A binder for this site on the mobilisation protein MobC from Chitinophaga eiseniae faced a problem of mixed chemistry. The surface was long and helical, with aliphatic and aromatic side chains, which favor burial, interspersed with amides and charges, which need either water or a polar partner.

Target sequence: MDIKERKWISIRVKPAEYRQIFQLFQATTCRKLSEYVRAVLLRIPVTVKHRNQSADDLLAELITMKNELSAIGNNFNQAVKKLHTLREQPEYLVWILSQERQQRDLLQKIAEINQRMNQIYQQWSQK

Starting binder, a 67-residue minibinder with two helices: SEARLAALQAEFDRKKDEGEDILRGMSTASLGEKAAYVIKSRDAIFELRDINLEIIDEMPRLMRESQ

In silico complex, binder last:
Amino acid sequence: MDIKERKWISIRVKPAEYRQIFQLFQATTCRKLSEYVRAVLLRIPVTVKHRNQSADDLLAELITMKNELSAIGNNFNQAVKKLHTLREQPEYLVWILSQERQQRDLLQKIAEINQRMNQIYQQWSQK
Amino acid sequence: SEARLAALQAEFDRKKDEGEDILRGMSTASLGEKAAYVIKSRDAIFELRDINLEIIDEMPRLMRESQ
């Protein structure tokens, strides 16, 4: 007796198909992609979290993200100026080592904004 | 156009992979080499930011045009 998830169904999908399936899943109250896919295949009703989000609401989100992107440049320029002014080894060492973490965090933030922009476009394109 | 948006996203994905490679190289670089990686990573991050800004400017045109 093993009711626990012993059986698998595996399918290969194109990247665009995966993004569309994942977007449809995220619009529901399902907690896992596998739960969503199983419900759709078995014709079990899924609850949709939604939303009459207007085009104005989506454009406002884009404006917010544009402001976040613009702020990245200001902070980064200050970091480069500090690199040019540091001369003493202890301060230079601490600063340069901190850059690895800060730049990794910044790349992650830029990737998150890109992902959200893709989600907004998919929501709009679902009409 | 959707073709332009797709091209921008493909360029973003490629440059993001490149930026991750730069940061990976930085993590193993000597202290003297890390300064050059800081500059390379800065340039990659600015390019990614600029690509995102181009995407964000293109989206309203597509949302208005289309359907």
């Amino acid at each position: 007796m093993d009711i626990k998830e012993r059986k698998w169904i595996s399918i290969r999908v194109k990247p665009a198909e995966y993004r569309q399936i994942f977007q449809l899943f995220q619009a529901t109250t399902c907690r896992k992609l596998s739960e969503y896919v199983r419900a759709v295949l078995l014709r079990i009703p899924v609850t949709v979290k939604h939303r009459n989000q207007s085009a104005d609401d989506l454009l406002a989100e884009l404006i917010t993200m544009k402001n976040e992107l613009s702020a990245i440049g200001n902070n980064f320029n200050q970091a480069v100026k500090k690199l040019h002014t540091l001369r003493e080894q202890p301060e230079y060492l601490v600063w340069i080592l901190s850059q690895e973490r800060q730049q990794r965090d910044l790349l992650q933030k830029i990737a998150e904004i890109n992902q959200r922009m893709n989600q907004i476009y998919q929501q709009w394109s679902q009409k | 156009s959707e073709a332009r948006l797709a091209a921008l996203q493909a360029e973003f994905d490629r440059k993001k992979d490149e930026g991750e490679d730069i940061l990976r190289g930085m993590s193993t670089a000597s202290l003297g080499e890390k300064a050059a990686y800081v500059i390379k990573s800065r340039d990659a991050i600015f390019e990614l930011r600029d690509i995102n800004l181009e995407i964000i400017d293109e989206m309203p045109r597509l949302m208005r045009e289309s359907q």

All structures and changes in binding described here were computed predictions, and none was measured experimentally. Each mutant was made from the running best and compared with it. Swapped positions always belong to the binder, and the residues they contact to the target.

M26F+I45V gave a predicted gain. In the first helix, M26 had lain against target E100, whereas the phenyl ring also reached I96 and Q99. In the second helix, the smaller V45 kept L106 but let go of Q103, which also lost its hydrogen bonds to binder V38 and S41. Broader coverage by the ring may have outweighed those losses, although the swaps were not separated. This mutant became the running best.

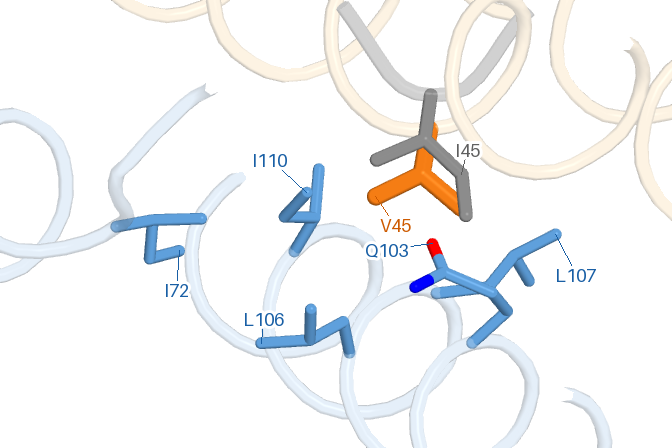
I45V is shown with target I72, Q103, L106, L107 and I110; in the close-ups the old side chain is gray, the new one orange and the target's residues blue. Dashes in these pictures mark polar contacts in a single prediction; a bond that most other predictions lack is treated as absent in the text.

G19A+L23V left predicted binding about the same. Position 19 only grazed target L107, with or without the methyl group. V23 retained R104 and L107 but gave up leucine's contact with Q103 and a backbone hydrogen bond to R104, suggesting that a shorter hydrophobic residue sufficed there. Neither swap was kept.

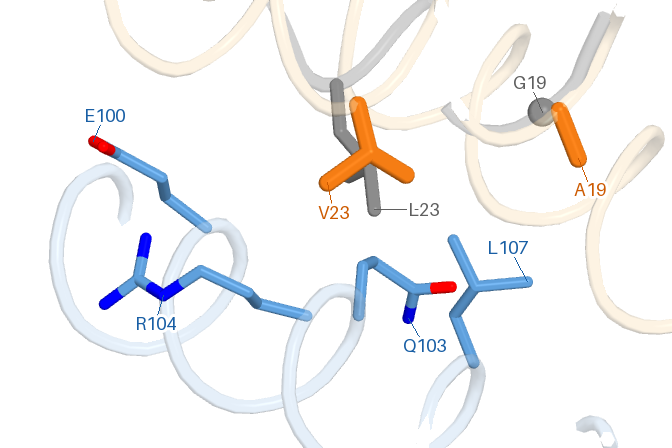
L23V and G19A are shown with target E100, Q103, R104 and L107.

F26Y+A35V was predicted to weaken binding. Y26 formed hydrogen bonds to the target backbone at I96 and E100, and V35 settled against L83 and Y92, which alanine had hardly reached. However, the salt bridge from binder K34 to target E100 disappeared. The new contacts may not have repaid that loss and the cost of taking a hydroxyl out of water.

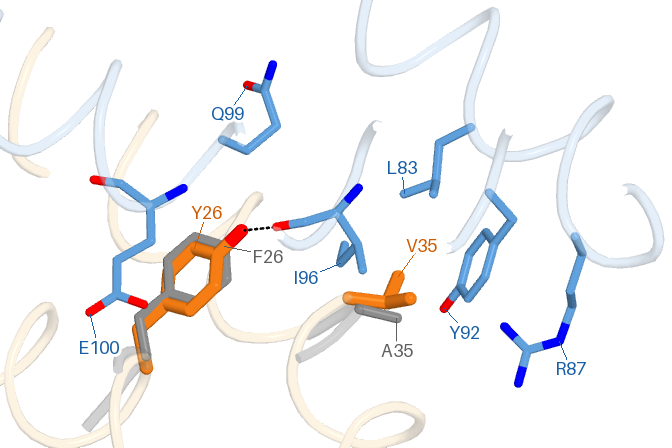
F26Y and A35V are shown with target L83, R87, Y92, I96, Q99 and E100.

Q9F+K16A was predicted to bind more tightly. In the first helix, Q9 had hydrogen-bonded to target N114 and N118; F9 instead lay on M117, I120 and Y121, a hydrophobic patch well suited to a phenyl ring. Position 16 exchanged lysine's contact with A111 for alanine's with N114. The binder moved into a new placement, with its L5 passing from target Y121 to W124, its E2 hydrogen-bonding to W124 and its F12 reaching L69. Burial of the ring and removal of lysine's bulk could both have contributed, and the pair was carried forward.

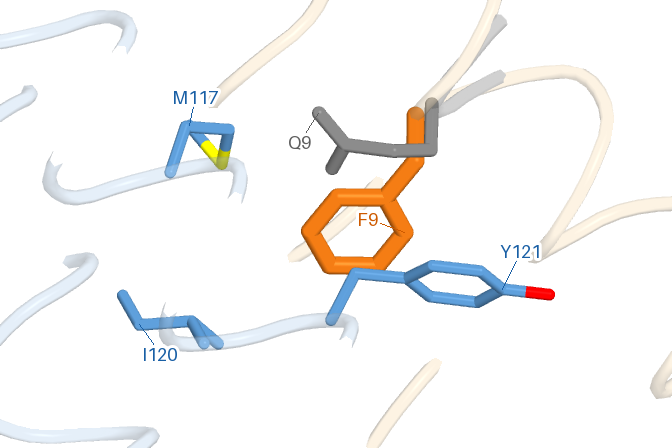
Q9F is shown with target M117, I120 and Y121, the old binder laid onto the new pose.

F26Q+V45L ranked lower. Q26 hydrogen-bonded to target Q103 but no longer covered Q99. V45, which by now sat among L69, I72 and L106, gave way to a leucine facing Q103, L106 and L107. Binder L5 slid back from W124 to Y121, and F9 left I120. The longer side chain at 45 may have fitted the new placement poorly, though losing the ring at 26 could also explain the result.

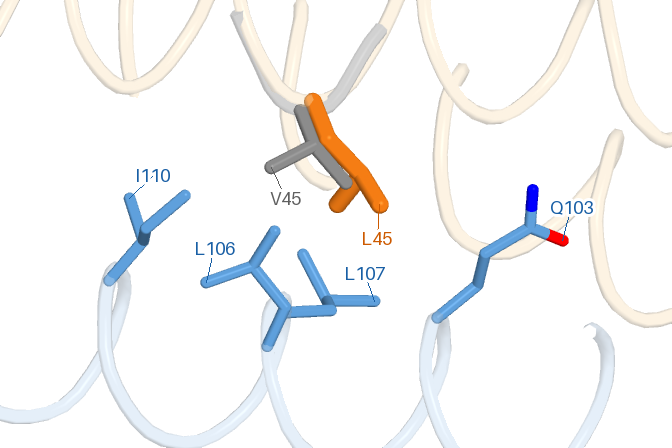
V45L is shown with target Q103, L106, L107 and I110, the old binder laid onto the new pose.

L23V+G25A+P60A was predicted to strengthen binding. V23 touched the same target residues as leucine had, Q103, L106 and L107. Position 25 had no stable contact before or after, and A60 only brushed target L59, against which proline had rested. Small additions elsewhere included binder I56 against target L59 and binder M63 against target D56. The contacts explained little, but alanine favors a helix more than glycine or proline does, so steadier helices were a plausible cause. All three swaps entered the running best.

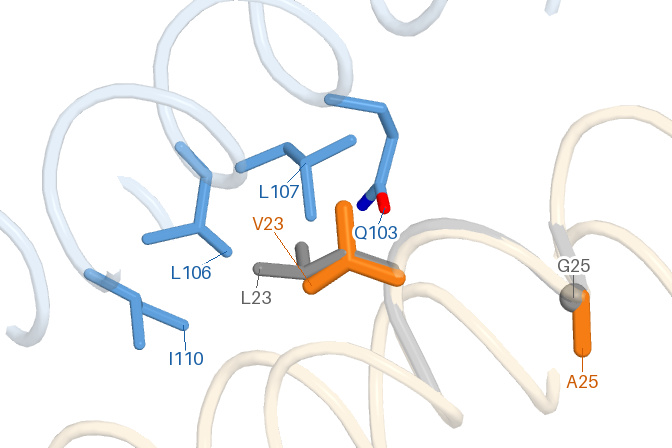
L23V and G25A are shown with target Q103, L106, L107 and I110.

F9Y+V23E+S41D produced a large predicted loss. Y9 abandoned the hydrophobic patch for target N114 and N118, hydrogen-bonding to the latter's backbone. E23 formed a salt bridge with R104 but left L106 and L107. S41 had touched F76 and hydrogen-bonded to Q103, whereas D41 lost that bond and sat near the like-charged E100. The binder moved, and its E2 and L5 came away from W124. Charge repulsion and lost hydrophobic burial probably outweighed the new polar pairings.

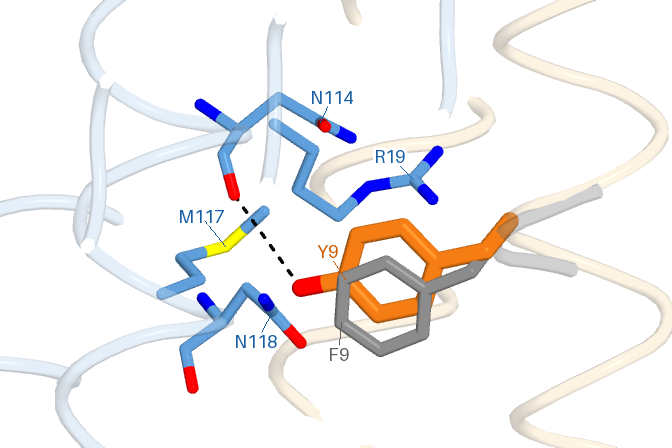
F9Y is shown with target R19, N114, M117 and N118, the old binder laid onto the new pose.

E2I+F9M made no clear difference to predicted binding and was not kept. I2 lost glutamate's hydrogen bond to target W124 and found no lasting partner. M9 still covered M117 and Y121, though not I120. The bond from E2 thus seemed dispensable, and a flexible nonpolar chain appeared able to stand in for the ring at 9.

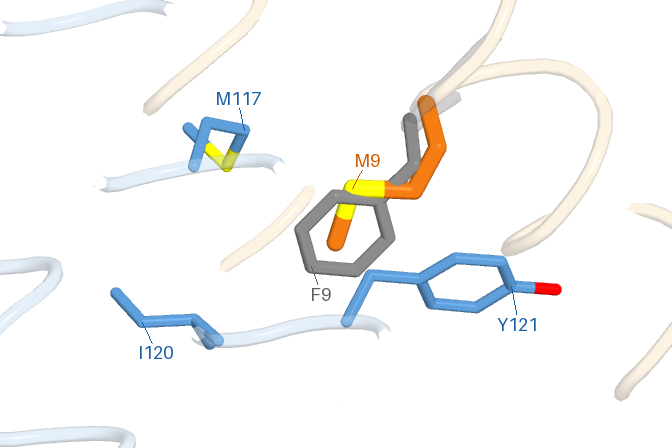
F9M is shown with target M117, I120 and Y121.

E2T+F12M+N52Q was predicted to bind more weakly. T2 lost target W124 and only skimmed Y121. F12 had nestled among L69, I113 and M117, but M12 made just glancing contact with I110 and N114. In the second helix, the longer Q52 moved its hydrogen bond from the target backbone at L62 to that at I110 as the binder repositioned. Since E2 had seemed dispensable, the swaps at 12 and 52 were the likelier causes.

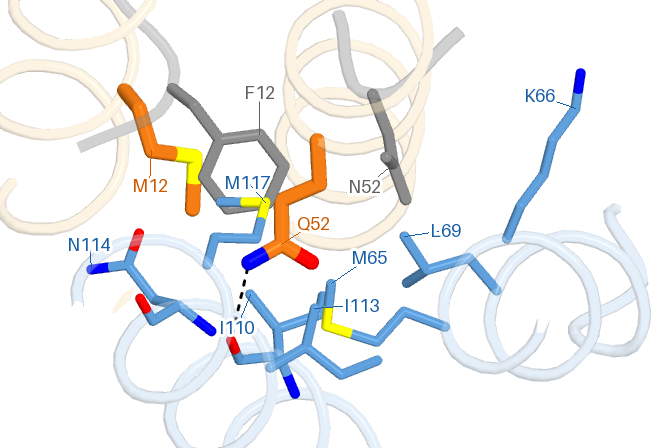
N52Q and F12M are shown with target M65, K66, L69, I110, I113, N114 and M117.

D13K+D17H ranked about level with the running best, which was retained. K13 lost aspartate's hydrogen bond to target N114 and lay only loosely by N114 and N118, while position 17 remained marginal to N114. This polar edge of the first helix apparently tolerated a considerable change in charge.

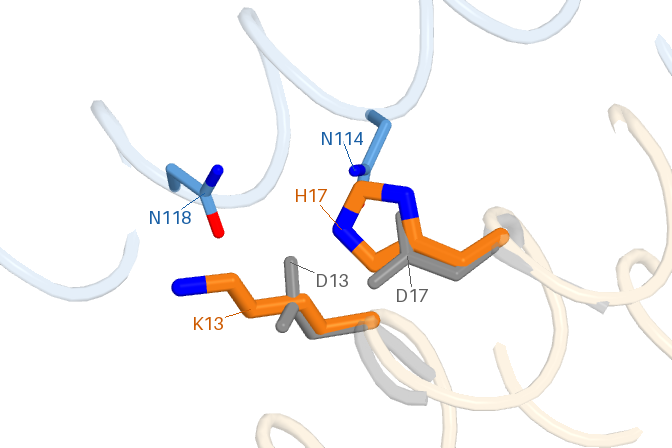
D13K and D17H are shown with target N114 and N118.

F26Q+R42N+F46A gave a predicted loss. Q26 kept only target E100 of the ring's partners. R42 had stretched along F76, N77 and V80 and hydrogen-bonded to N77, a dual role that the short asparagine did not fill. A46 touched N74 in place of G73, whose lack of a side chain had left room for a ring. The binder shifted and its N-terminal end left W124. Stripping three large side chains probably removed too much buried surface.

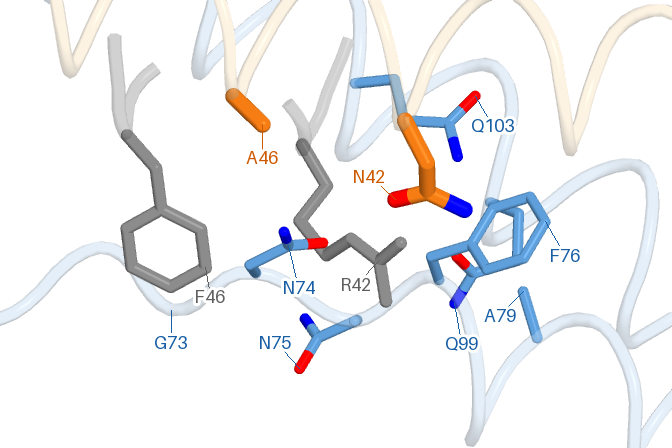
R42N and F46A are shown with target G73, N74, N75, F76, A79, Q99 and Q103.

F12V+A16Y was predicted to weaken binding. V12 lost the contacts with target L69, I113 and M117 and scarcely reached N114. Y16 rested on L107 and A111 instead of N114, and the binder's N-terminal end again slipped off W124. Both replacements of F12 had now vacated its hydrophobic site, although the bulk added at 16 may also have displaced the helix.

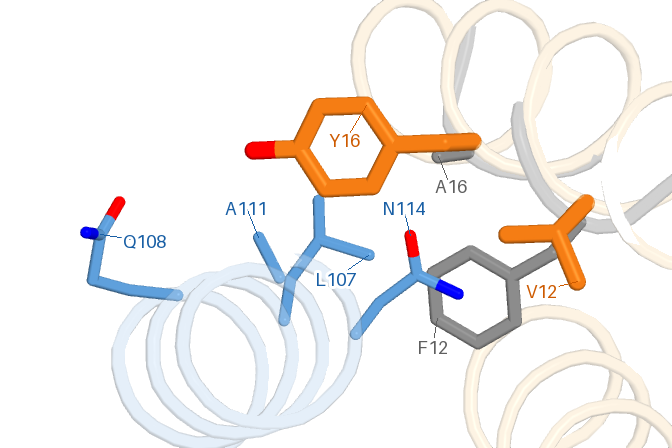
F12V and A16Y are shown with target L107, Q108, A111 and N114, the old binder laid onto the new pose.

A6E+I39V+Q67V ranked far lower. E6 hydrogen-bonded to target Y121, against which alanine had fitted. V39, one carbon shorter than isoleucine, loosened the contact with V80, and the terminal position 67 had no consistent partner either way. Binder L5 returned from W124 to Y121. A larger, charged residue at 6 may have disfavored the close approach to Y121, but the local contacts did not clearly account for so large a loss.

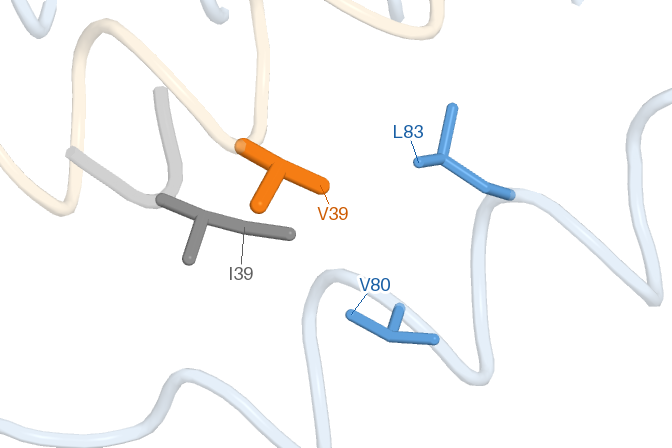
I39V is shown with target V80 and L83.

R49H+M63I was predicted to bind much more weakly. In the second helix, R49 had extended along target K66, L69 and S70; H49 kept L69, hydrogen-bonding to its backbone, and touched F76 instead of the other two. Binder I63 retained target A55, L59 and W124 while trading D56 for L58. The binder was displaced, with its L5 leaving W124. The modest change at 63 pointed tentatively to the loss of arginine's reach.

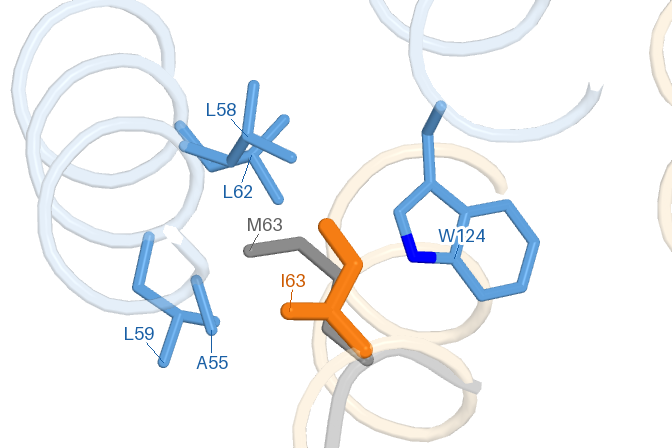
M63I is shown with target A55, L58, L59, L62 and W124, the old binder laid onto the new pose.

F26L+R49M led to a large predicted loss. L26 kept target E100 and Q103 but not Q99. M49 lay against L69, G73 and I110, away from K66 and S70, and the first helix shifted as before. Methionine offered length without a polar tip, so arginine may have suited this partly polar stretch by having both. The accompanying loss of F26 left that uncertain.

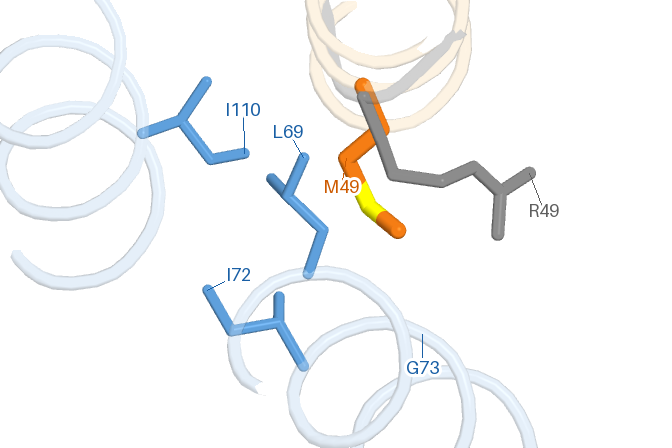
R49M is shown with target L69, I72, G73 and I110, the old binder laid onto the new pose.

F9Q+A16Y+F26Q was predicted to weaken binding greatly. Q9 regained its original hydrogen bonds to target N114 and N118 at the expense of M117, I120 and Y121. Y16 moved from N114 to L107 and A111, and Q26 held only E100. Binder E2 and L5 reverted from W124 to Y121, as in the starting design. The restored hydrogen bonds seemed a poor substitute for hydrophobic burial, though the three effects could not be separated.

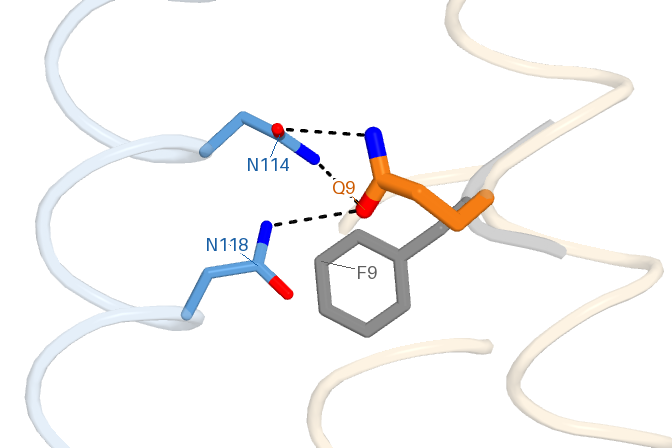
F9Q is shown with target N114 and N118, the old binder laid onto the new pose.

F9L+E20M left the ranking essentially unchanged and was not adopted. L9, like methionine earlier, covered target M117 and Y121 without I120. M20 touched L107, I110 and A111, just as glutamate had, suggesting that the side chain's carbon stem mattered more there than its charge.

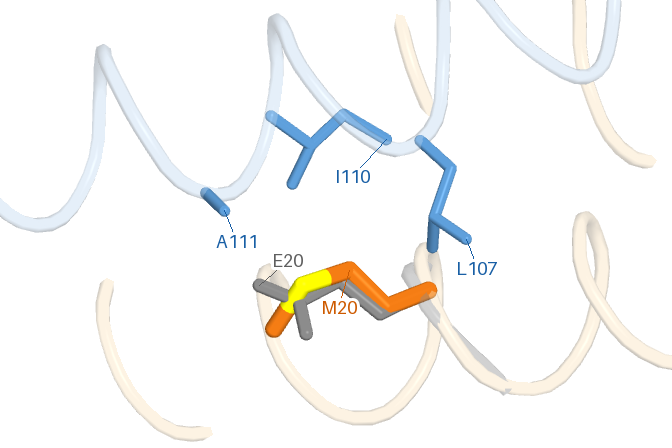
E20M is shown with target L107, I110 and A111.

The best design overall carried Q9F+K16A+L23V+G25A+M26F+I45V+P60A. It ranked far higher than the start, and its interface was predicted with confidence.

Final binder: SEARLAALFAEFDRKADEGEDIVRAFSTASLGEKAAYVIKSRDAVFELRDINLEIIDEMARLMRESQ

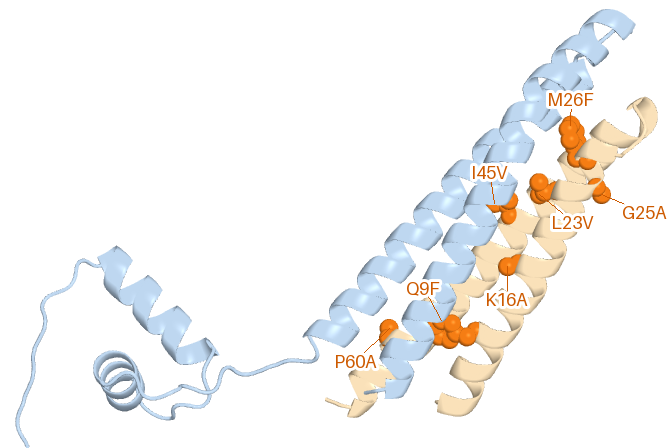
The whole final complex is shown with the target pale blue, the binder pale orange and the side chains that differ from the start as orange spheres.

Taken together, the predictions favored hydrophobic coverage along both binder helices, although every swap was made in combination and single-position preferences remained inferences. On the first helix, they favored a nonpolar residue at 9 (phenylalanine, methionine or leucine) over target M117 and Y121, phenylalanine at 12 against L69, I113 and M117, and phenylalanine at 26 across Q99, E100 and Q103. Alanine suited 6 and 16, and valine or leucine suited 23. On the second helix, they favored valine at 45 near target L69, I72 and L106, long arginines at 42 and 49, and retention of binder S41, F46 and N52. In the preferred placement, both ends of the binder gathered around target W124, and alanines replaced glycine at 25 and proline at 60. Binder positions 2, 13, 17 and 20 appeared tolerant. The predictions argued against an acid at 41 near target E100, added bulk at 6, 16 or 45, smaller replacements for F12, F26 or the two arginines, and hydrogen bonds or salt bridges gained at the expense of hydrophobic contact.